Our target is a superoxide dismutase from the Cyanobacteriota/Melainabacteria group, with this sequence: MSTATFGLQAKKFTHLKGLKGISDELLETHFKLYEGYVNNCNTLHQKVEELTKGGKSGTPEYSELKRRYGFEHNGVILHEYYFENMKPSGNPIDQNGKLHKKICECFWDWNTFEQDFKNVGKMRGIGWAILFQDPNTKRLSNHFIMDHENGNPAGYKPILVMDVWEHAYIPDYKATERPKYIDAFWSNVDWKVIESRLLG

We start from this minibinder: SEEIEKEKDEVLKELILNRDNVMYSRFEYYYILYKNGKVSEESFKNFIKLMKEYLETGDEKIADKIREKYVEALQKMSQ

The predicted pose of the binder on its target:
């Protein structure tokens, strides 16, 4: 008889077949990479537990596993946000809704917000462009997150997440064509999902 | 094979110890392509060999070759 199951469980994203400009083949391999992050995170938890029980928390191996946690965990969570906030051809934003109002308050108008987010996505490097909300002030801001963990504002909630790792757009786009990928991503954004993430 | 899985685990362990997240992600993705039949076993064995050489030397030219092989593998999955 097994003990109680704990740790992360991989989600399924069957709603993503047929995205505009992002192939089903690319997405299928991307799903398996995501499942790899889930498995790695769970294995990391088990190894850390074993080292702790063995009195080995002072070892270099334990320290490296602890440093690895953010990479693996954020790899899981950011991919889940990314896959969840897209659908084929997207859903338009409700221009009379809370999200549109908050965006215009923080960025003056929609076009300024859209250009700001896309320009963050074009920043040199690999990682993520993310629209965050500060849970205390409720303000929105766009940030580039290097890898999966560098640049995350502590305590901010991701509400719009775009993967800009090479694996998110190659081979559908050339390495130099990230802007074309960003436009394809934008056309698939499900703004109803984004609005559901808004804290207030 | 079992030997390939052991070498894969050894490479991943070293990449974790070196905190080389970009190479770790590229190696994991290449392994996923191998497991899904998108790259051959020989191709993955050669990729392991390249990664081991990178880990031993830190040579940026070898890192560039790894990136090139990785990008080639991604491009082939669209064929």
């Amino acid at each position: 008889m097994s003990t109680a199951t704990f740790g992360l469980q991989a989600k399924k994203f069957t709603h993503l077949k047929g995205l505009k400009g992002i192939s089903d083949e690319l997405l299928e391999t991307h799903f398996k990479l995501y499942e790899g992050y889930v498995n790695n995170c769970n294995t990391l938890h088990q190894k850390v537990e074993e080292l702790t029980k063995g009195g080995k928390s002072g070892t270099p191996e334990y320290s490296e596993l602890k440093r690895r946690y953010g990479f693996e965990h954020n790899g899981v969570i950011l991919h889940e946000y990314y896959f969840e906030n897209m659908k084929p051809s997207g859903n338009p934003i409700d221009q009379n809704g809370k999200l549109h109002k908050k965006i215009c308050e923080c960025f003056w108008d929609w076009n300024t917000f859209e250009q700001d987010f896309k320009n963050v996505g074009k920043m040199r490097g690999i990682g993520w462009a993310i629209l965050f909300q500060d849970p205390n002030t409720k303000r929105l801001s766009n940030h580039f997150i290097m890898d999966h963990e560098n640049g995350n504002p502590a305590g901010y909630k991701p509400i719009l997440v775009m993967d800009v790792w090479e694996h998110a757009y190659i081979p559908d786009y050339k390495a130099t064509e990230r802007p074309k990928y960003i436009d394809a991503f934008w056309s698939n954004v499900d703004w109803k999902v984004i609005e559901s993430r808004l804290l207030g | 094979s079992e030997e390939i899985e052991k070498e894969k685990d050894e490479v991943l362990k070293e990449l974790i110890l070196n905190r080389d997240n970009v190479m770790y992600s590229r190696f994991e993705y290449y392994y996923i392509l191998y497991k899904n039949g998108k790259v051959s076993e020989e191709s993955f064995k050669n990729f392991i060999k390249l990664m081991k050489e990178y880990l031993e030397t830190g040579d940026e030219k070898i890192a560039d070759k790894i990136r090139e092989k990785y990008v080639e593998a991604l491009q082939k999955m669209s064929q």

Every structure and binding outcome here is computed, and none is measured.

The first candidate puts histidine in place of the binder's Asn21, which hydrogen-bonds to the target's Arg68 and rests against Phe71. Here is the call: predicted binding is flat. Histidine keeps Phe71 but trades Arg68 for hydrogen bonds to the target's Asp147 and Glu149, apparently an even exchange. The starting sequence remains our working design.

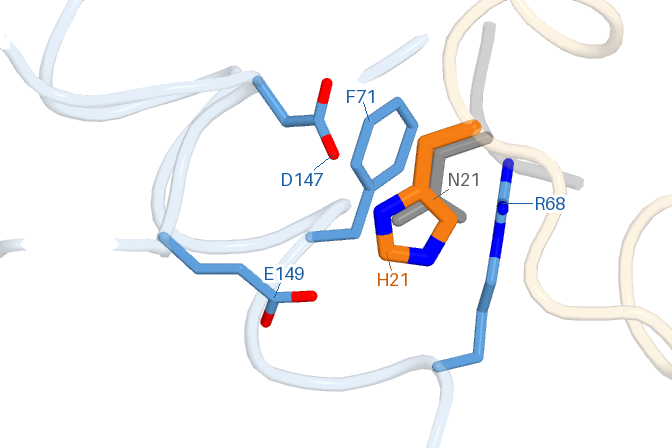
Histidine in place of Asn21, with the old side chain gray, the new one orange, and the target's Arg68, Phe71, Asp147 and Glu149 blue. In every panel, a dashed line is a polar contact in that particular model; the text goes by what most predictions agree on, which may be fewer bonds.

Next comes isoleucine in place of the binder's Val22, which touches the target's Ile126. The computed affinity improves on the working design. Isoleucine reaches the target's Trp165 as well, so its extra carbon probably fills out a hydrophobic patch. Next door, the binder's Asn21 gains a hydrogen bond to the target's Asp147. We keep this swap.

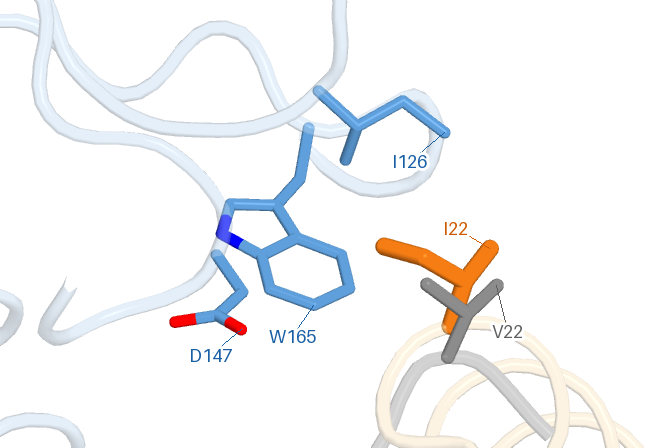
Isoleucine in place of Val22, with the target's Ile126, Asp147 and Trp165.

Now take phenylalanine in place of the binder's Ile32, which lies against the target's Lys32 and Leu33. Against the working design, it is predicted to be equivalent. The ring holds on to Lys32 but loses Leu33, and its added bulk seems to buy nothing. Isoleucine stays.

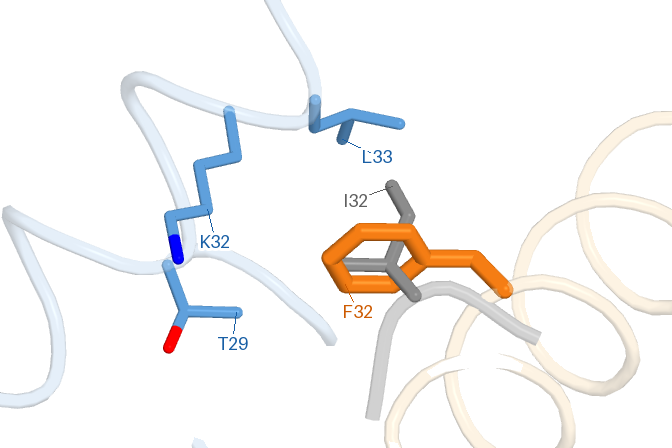
Phenylalanine in place of Ile32, with the target's Thr29, Lys32 and Leu33.

What about phenylalanine in place of the binder's Arg26, which forms a salt bridge with the target's Glu166? For this variant, modelled binding persists essentially unchanged. The bridge disappears and the ring settles against the target's Ile126, so new packing may offset the lost charge pair. We stay with arginine.

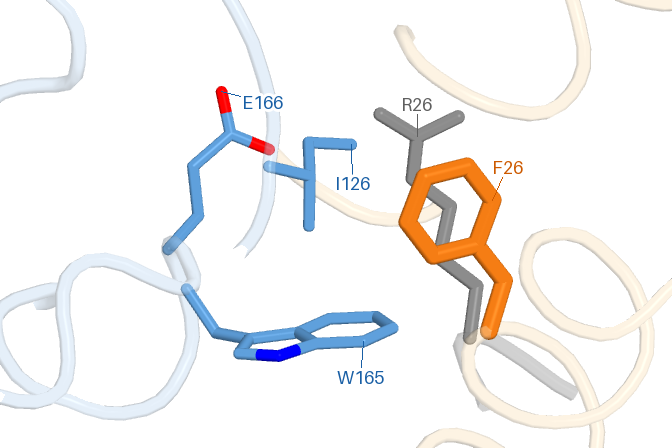
Phenylalanine in place of Arg26, with the target's Ile126, Trp165 and Glu166.

One position back along this second helix, we have aspartate in place of the binder's Ser25, which touches the target's Trp165. The call here is that predicted binding is up, by a wide margin. Aspartate keeps Trp165 and both touches and hydrogen-bonds to the target's His167, probably because its carboxylate reaches a partner that the short hydroxyl cannot. Farther off, the binder's Gln75 and Ser78 gain hydrogen bonds to the target's backbone, though Ile22 slips off the target's Trp165. Aspartate joins the working design.

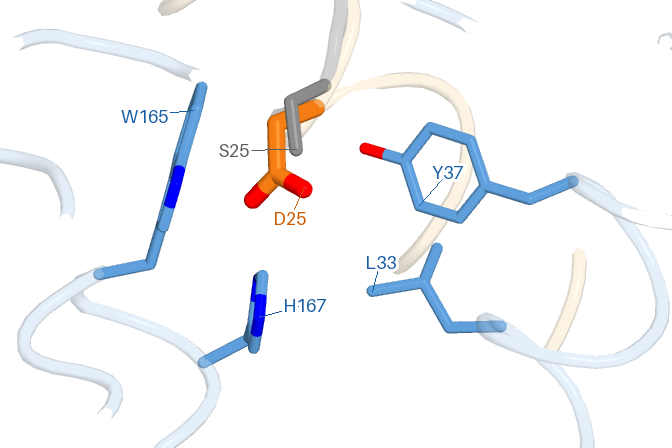
Aspartate in place of Ser25, with the target's Leu33, Tyr37, Trp165 and His167.

Over on the binder's fourth helix, consider isoleucine in place of Val71, which leans on the target's Ile170. The computed affinity declines from that of the working design. Isoleucine touches the same residue and nothing else changes, so the contacts don't explain the drop. Valine stays.

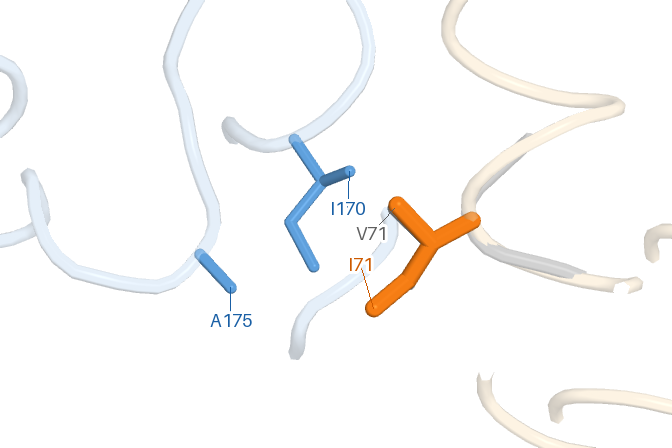
Isoleucine in place of Val71, with the target's Ile170 and Ala175.

The next candidate makes two swaps in the binder: phenylalanine in place of Tyr29, and lysine in place of Ser78. The tyrosine sits against the target's Thr29 and His167, while the serine touches the target's Pro171 and hydrogen-bonds to its backbone. Against the working design, the pair is predicted to bind more strongly. Phenylalanine keeps both neighbours and adds the target's Leu33, which may suit a ring without a hydroxyl. Lysine leaves Pro171 for the target's Ser23 and Glu25, and makes a salt bridge with Asp172. We can't divide the credit, and both swaps go forward.

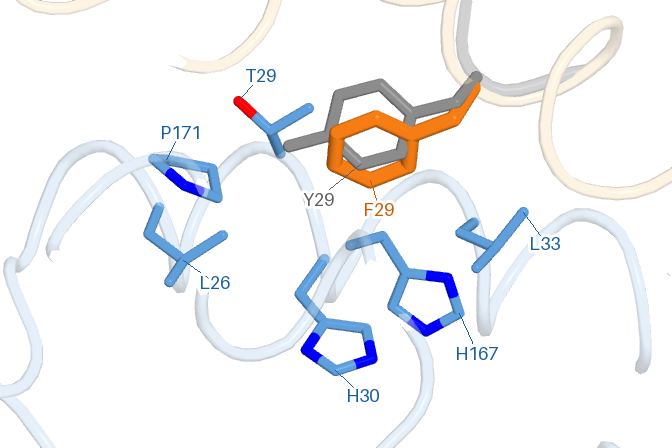
Phenylalanine in place of Tyr29, with the target's Leu26, Thr29, His30, Leu33, His167 and Pro171.

Here is another pair in the binder: serine in place of Asn21, and leucine in place of Gln75. The asparagine hydrogen-bonds to the target's Arg68 and Asp147 and touches Phe71, and the glutamine rests on the target's Ile170. For this variant, modelled binding deteriorates sharply. Serine keeps Asp147 but gives up Arg68 and Phe71 for the target's Ile126 and Trp165, while leucine finds no lasting contact. Either swap could be responsible, and we take neither.

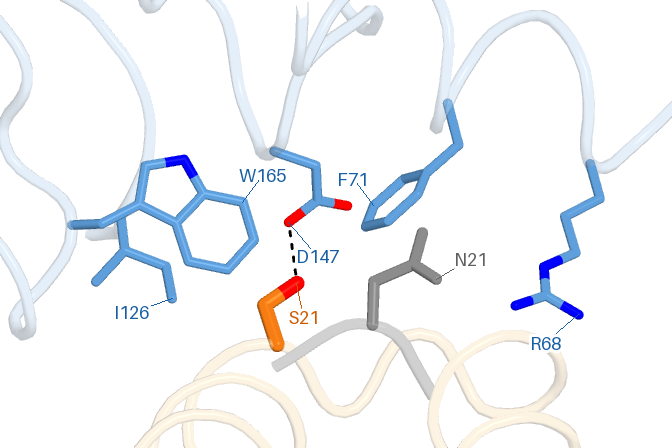
Serine in place of Asn21, with the target's Arg68, Phe71, Ile126, Asp147 and Trp165.

Now we put glutamate in place of the binder's Tyr24, which hydrogen-bonds to the target's Asn40 and lies against Phe71. The call: predicted binding is down. Glutamate gains a salt bridge with the target's Arg68, but loses both old contacts and sits near the target's negatively charged Glu72. Those costs likely outweigh the bridge, and tyrosine stays.

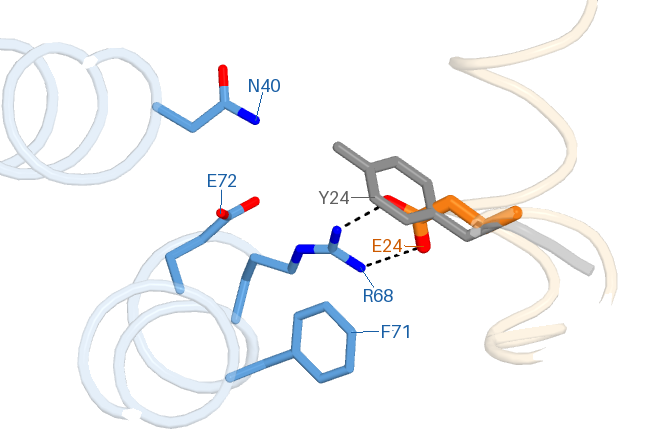
Glutamate in place of Tyr24, with the target's Asn40, Arg68, Phe71 and Glu72.

Then there is asparagine in place of the binder's Lys78, which pairs with the target's Asp172 and touches Ser23 and Glu25. The computed affinity shows no real departure from the working design. Asparagine hydrogen-bonds to the target's Ser23, Asp172 and the backbone of Pro171, suggesting that neutral polar contacts can stand in for the salt bridge. We retain lysine.

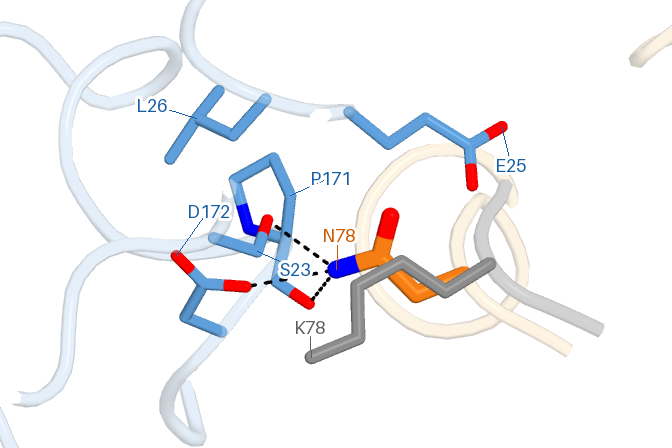
Asparagine in place of Lys78, with the target's Ser23, Glu25, Leu26, Pro171 and Asp172.

Suppose we put serine back in place of the binder's Asp25, which touches the target's Trp165 and hydrogen-bonds to His167. Against the working design, predicted binding is far weaker. Serine still touches Trp165, but the bond to His167 is gone, and added packing elsewhere doesn't make up for it. Having seen this swap in both directions, we have good reason to infer that the bond matters. Aspartate stays.

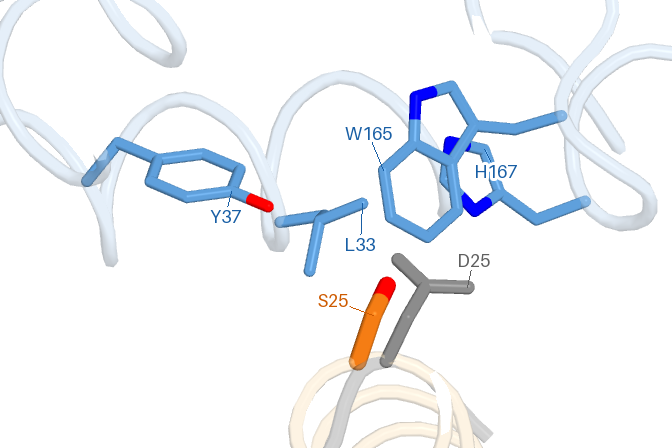
Serine in place of Asp25, with the target's Leu33, Tyr37, Trp165 and His167.

Back on the binder's fourth helix, one candidate has phenylalanine in place of Tyr70 and leucine in place of Met77. The tyrosine touches the target's Glu166, and the methionine its Glu25 and Pro171. For this variant, binding is expected to deteriorate. Phenylalanine keeps Glu166, and leucine keeps Pro171 while trading Glu25 for the target's Leu26 and Thr29. The binder's Gln75 also comes off the target's Ile170, which may contribute, but we can't pin the decline on one swap. Both are dropped.

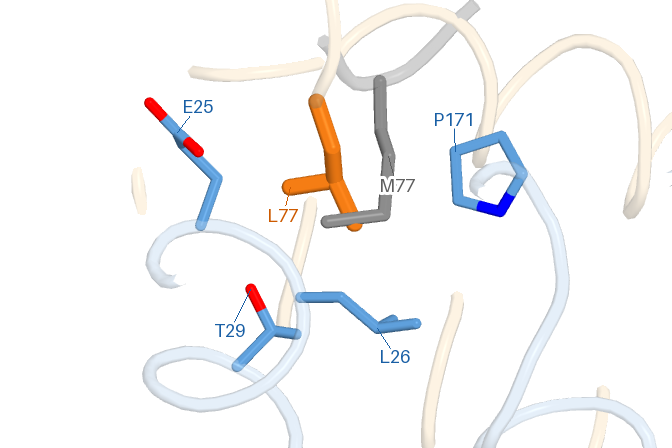
Leucine in place of Met77, with the target's Glu25, Leu26, Thr29 and Pro171.

Now consider methionine in place of the binder's Gln75, the neighbour of the target's Ile170. Here the call is that predicted binding is down, and steeply. Methionine moves from Ile170 to the target's Pro171. Leucine also lost Ile170 in the earlier pair, so glutamine's shape or polar amide may be what seats this part of the helix. We keep glutamine.

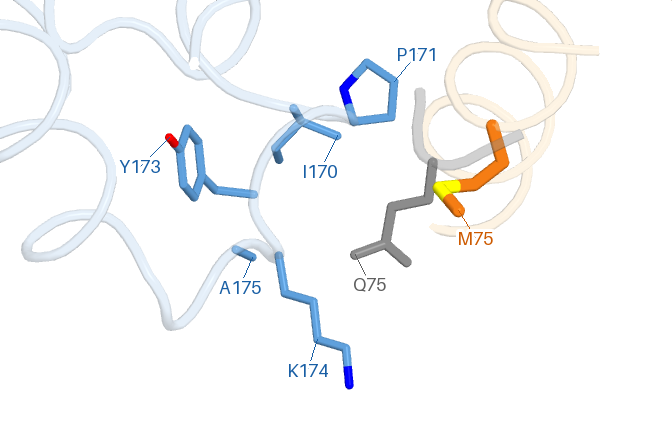
Methionine in place of Gln75, with the target's Ile170, Pro171, Tyr173, Lys174 and Ala175.

On the binder's third helix, we have serine in place of Glu42, which makes no lasting contact with the target. The computed affinity stays level with the working design. Serine doesn't engage the target either, which is presumably why it matters so little. The swap is left behind.

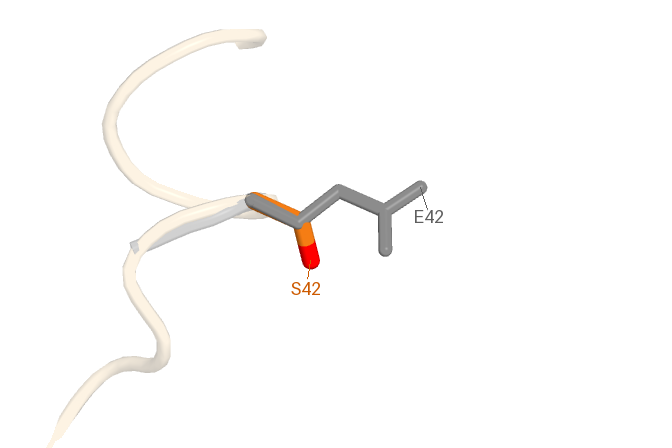
Serine in place of Glu42, with no target residue near enough to draw.

And what about lysine in place of the binder's Arg26, the salt-bridge partner of the target's Glu166? Against the working design, predicted binding is weaker. Lysine has the same charge but holds no steady contact, and the binder's Tyr70, Val71 and Gln75 lose their packing on the target. Phenylalanine, in an earlier working design, found another contact when the bridge went, and that may be the difference. Arginine stays.

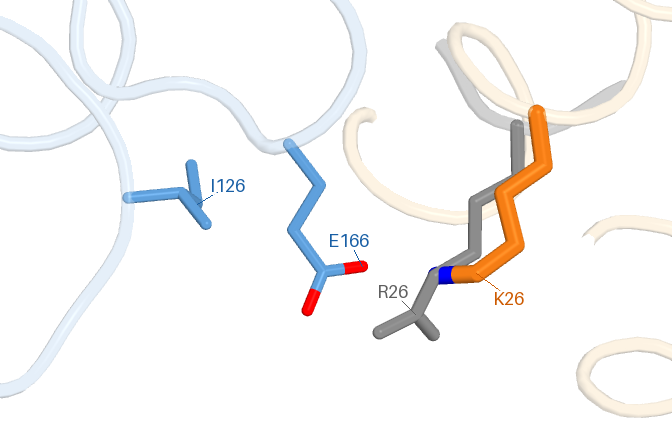
Lysine in place of Arg26, with the target's Ile126 and Glu166.

So the best design overall carries isoleucine in place of Val22, aspartate in place of Ser25, phenylalanine in place of Tyr29 and lysine in place of Ser78. It is predicted to bind far better than the start, with a confidently modelled interface. Here is its sequence: SEEIEKEKDEVLKELILNRDNIMYDRFEFYYILYKNGKVSEESFKNFIKLMKEYLETGDEKIADKIREKYVEALQKMKQ

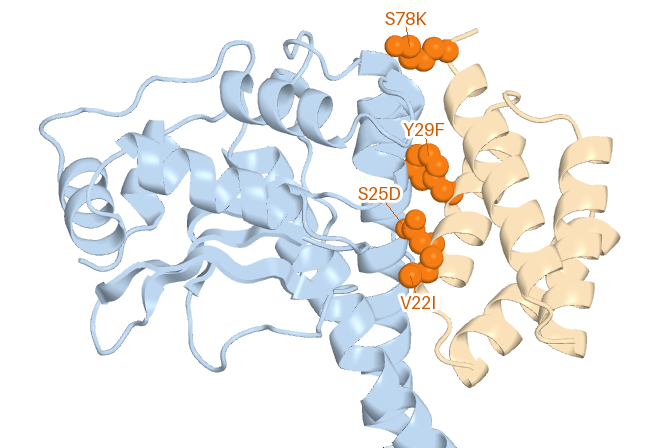
The whole final complex, with the target pale blue, the binder pale orange, and the side chains that differ from the start as orange spheres.

What, then, does this target want? On the binder's second helix, the predictions favor above all an aspartate at 25, hydrogen-bonded to the target's His167. Around it they favor isoleucine at 22 against the target's Ile126, and tyrosine at 24 reaching its Asn40 and Phe71. Phenylalanine at 29 suits the target's Leu33 and His167, though it is tested only in a pair. Position 21 accepts asparagine or histidine, and 26 seems to need a side chain that engages the target, as arginine does with Glu166.

Toward the binder's far end, the predictions favor valine at 71 and glutamine at 75, both against the target's Ile170, along with lysine or asparagine at 78 to meet its Asp172. They argue against serine at 25, methionine at 75, glutamate at 24 beside the target's Glu72, and replacing Tyr70 and Met77 together with phenylalanine and leucine. They also argue against assuming that a similar side chain is safe, since both isoleucine at 71 and lysine at 26 lower predicted binding.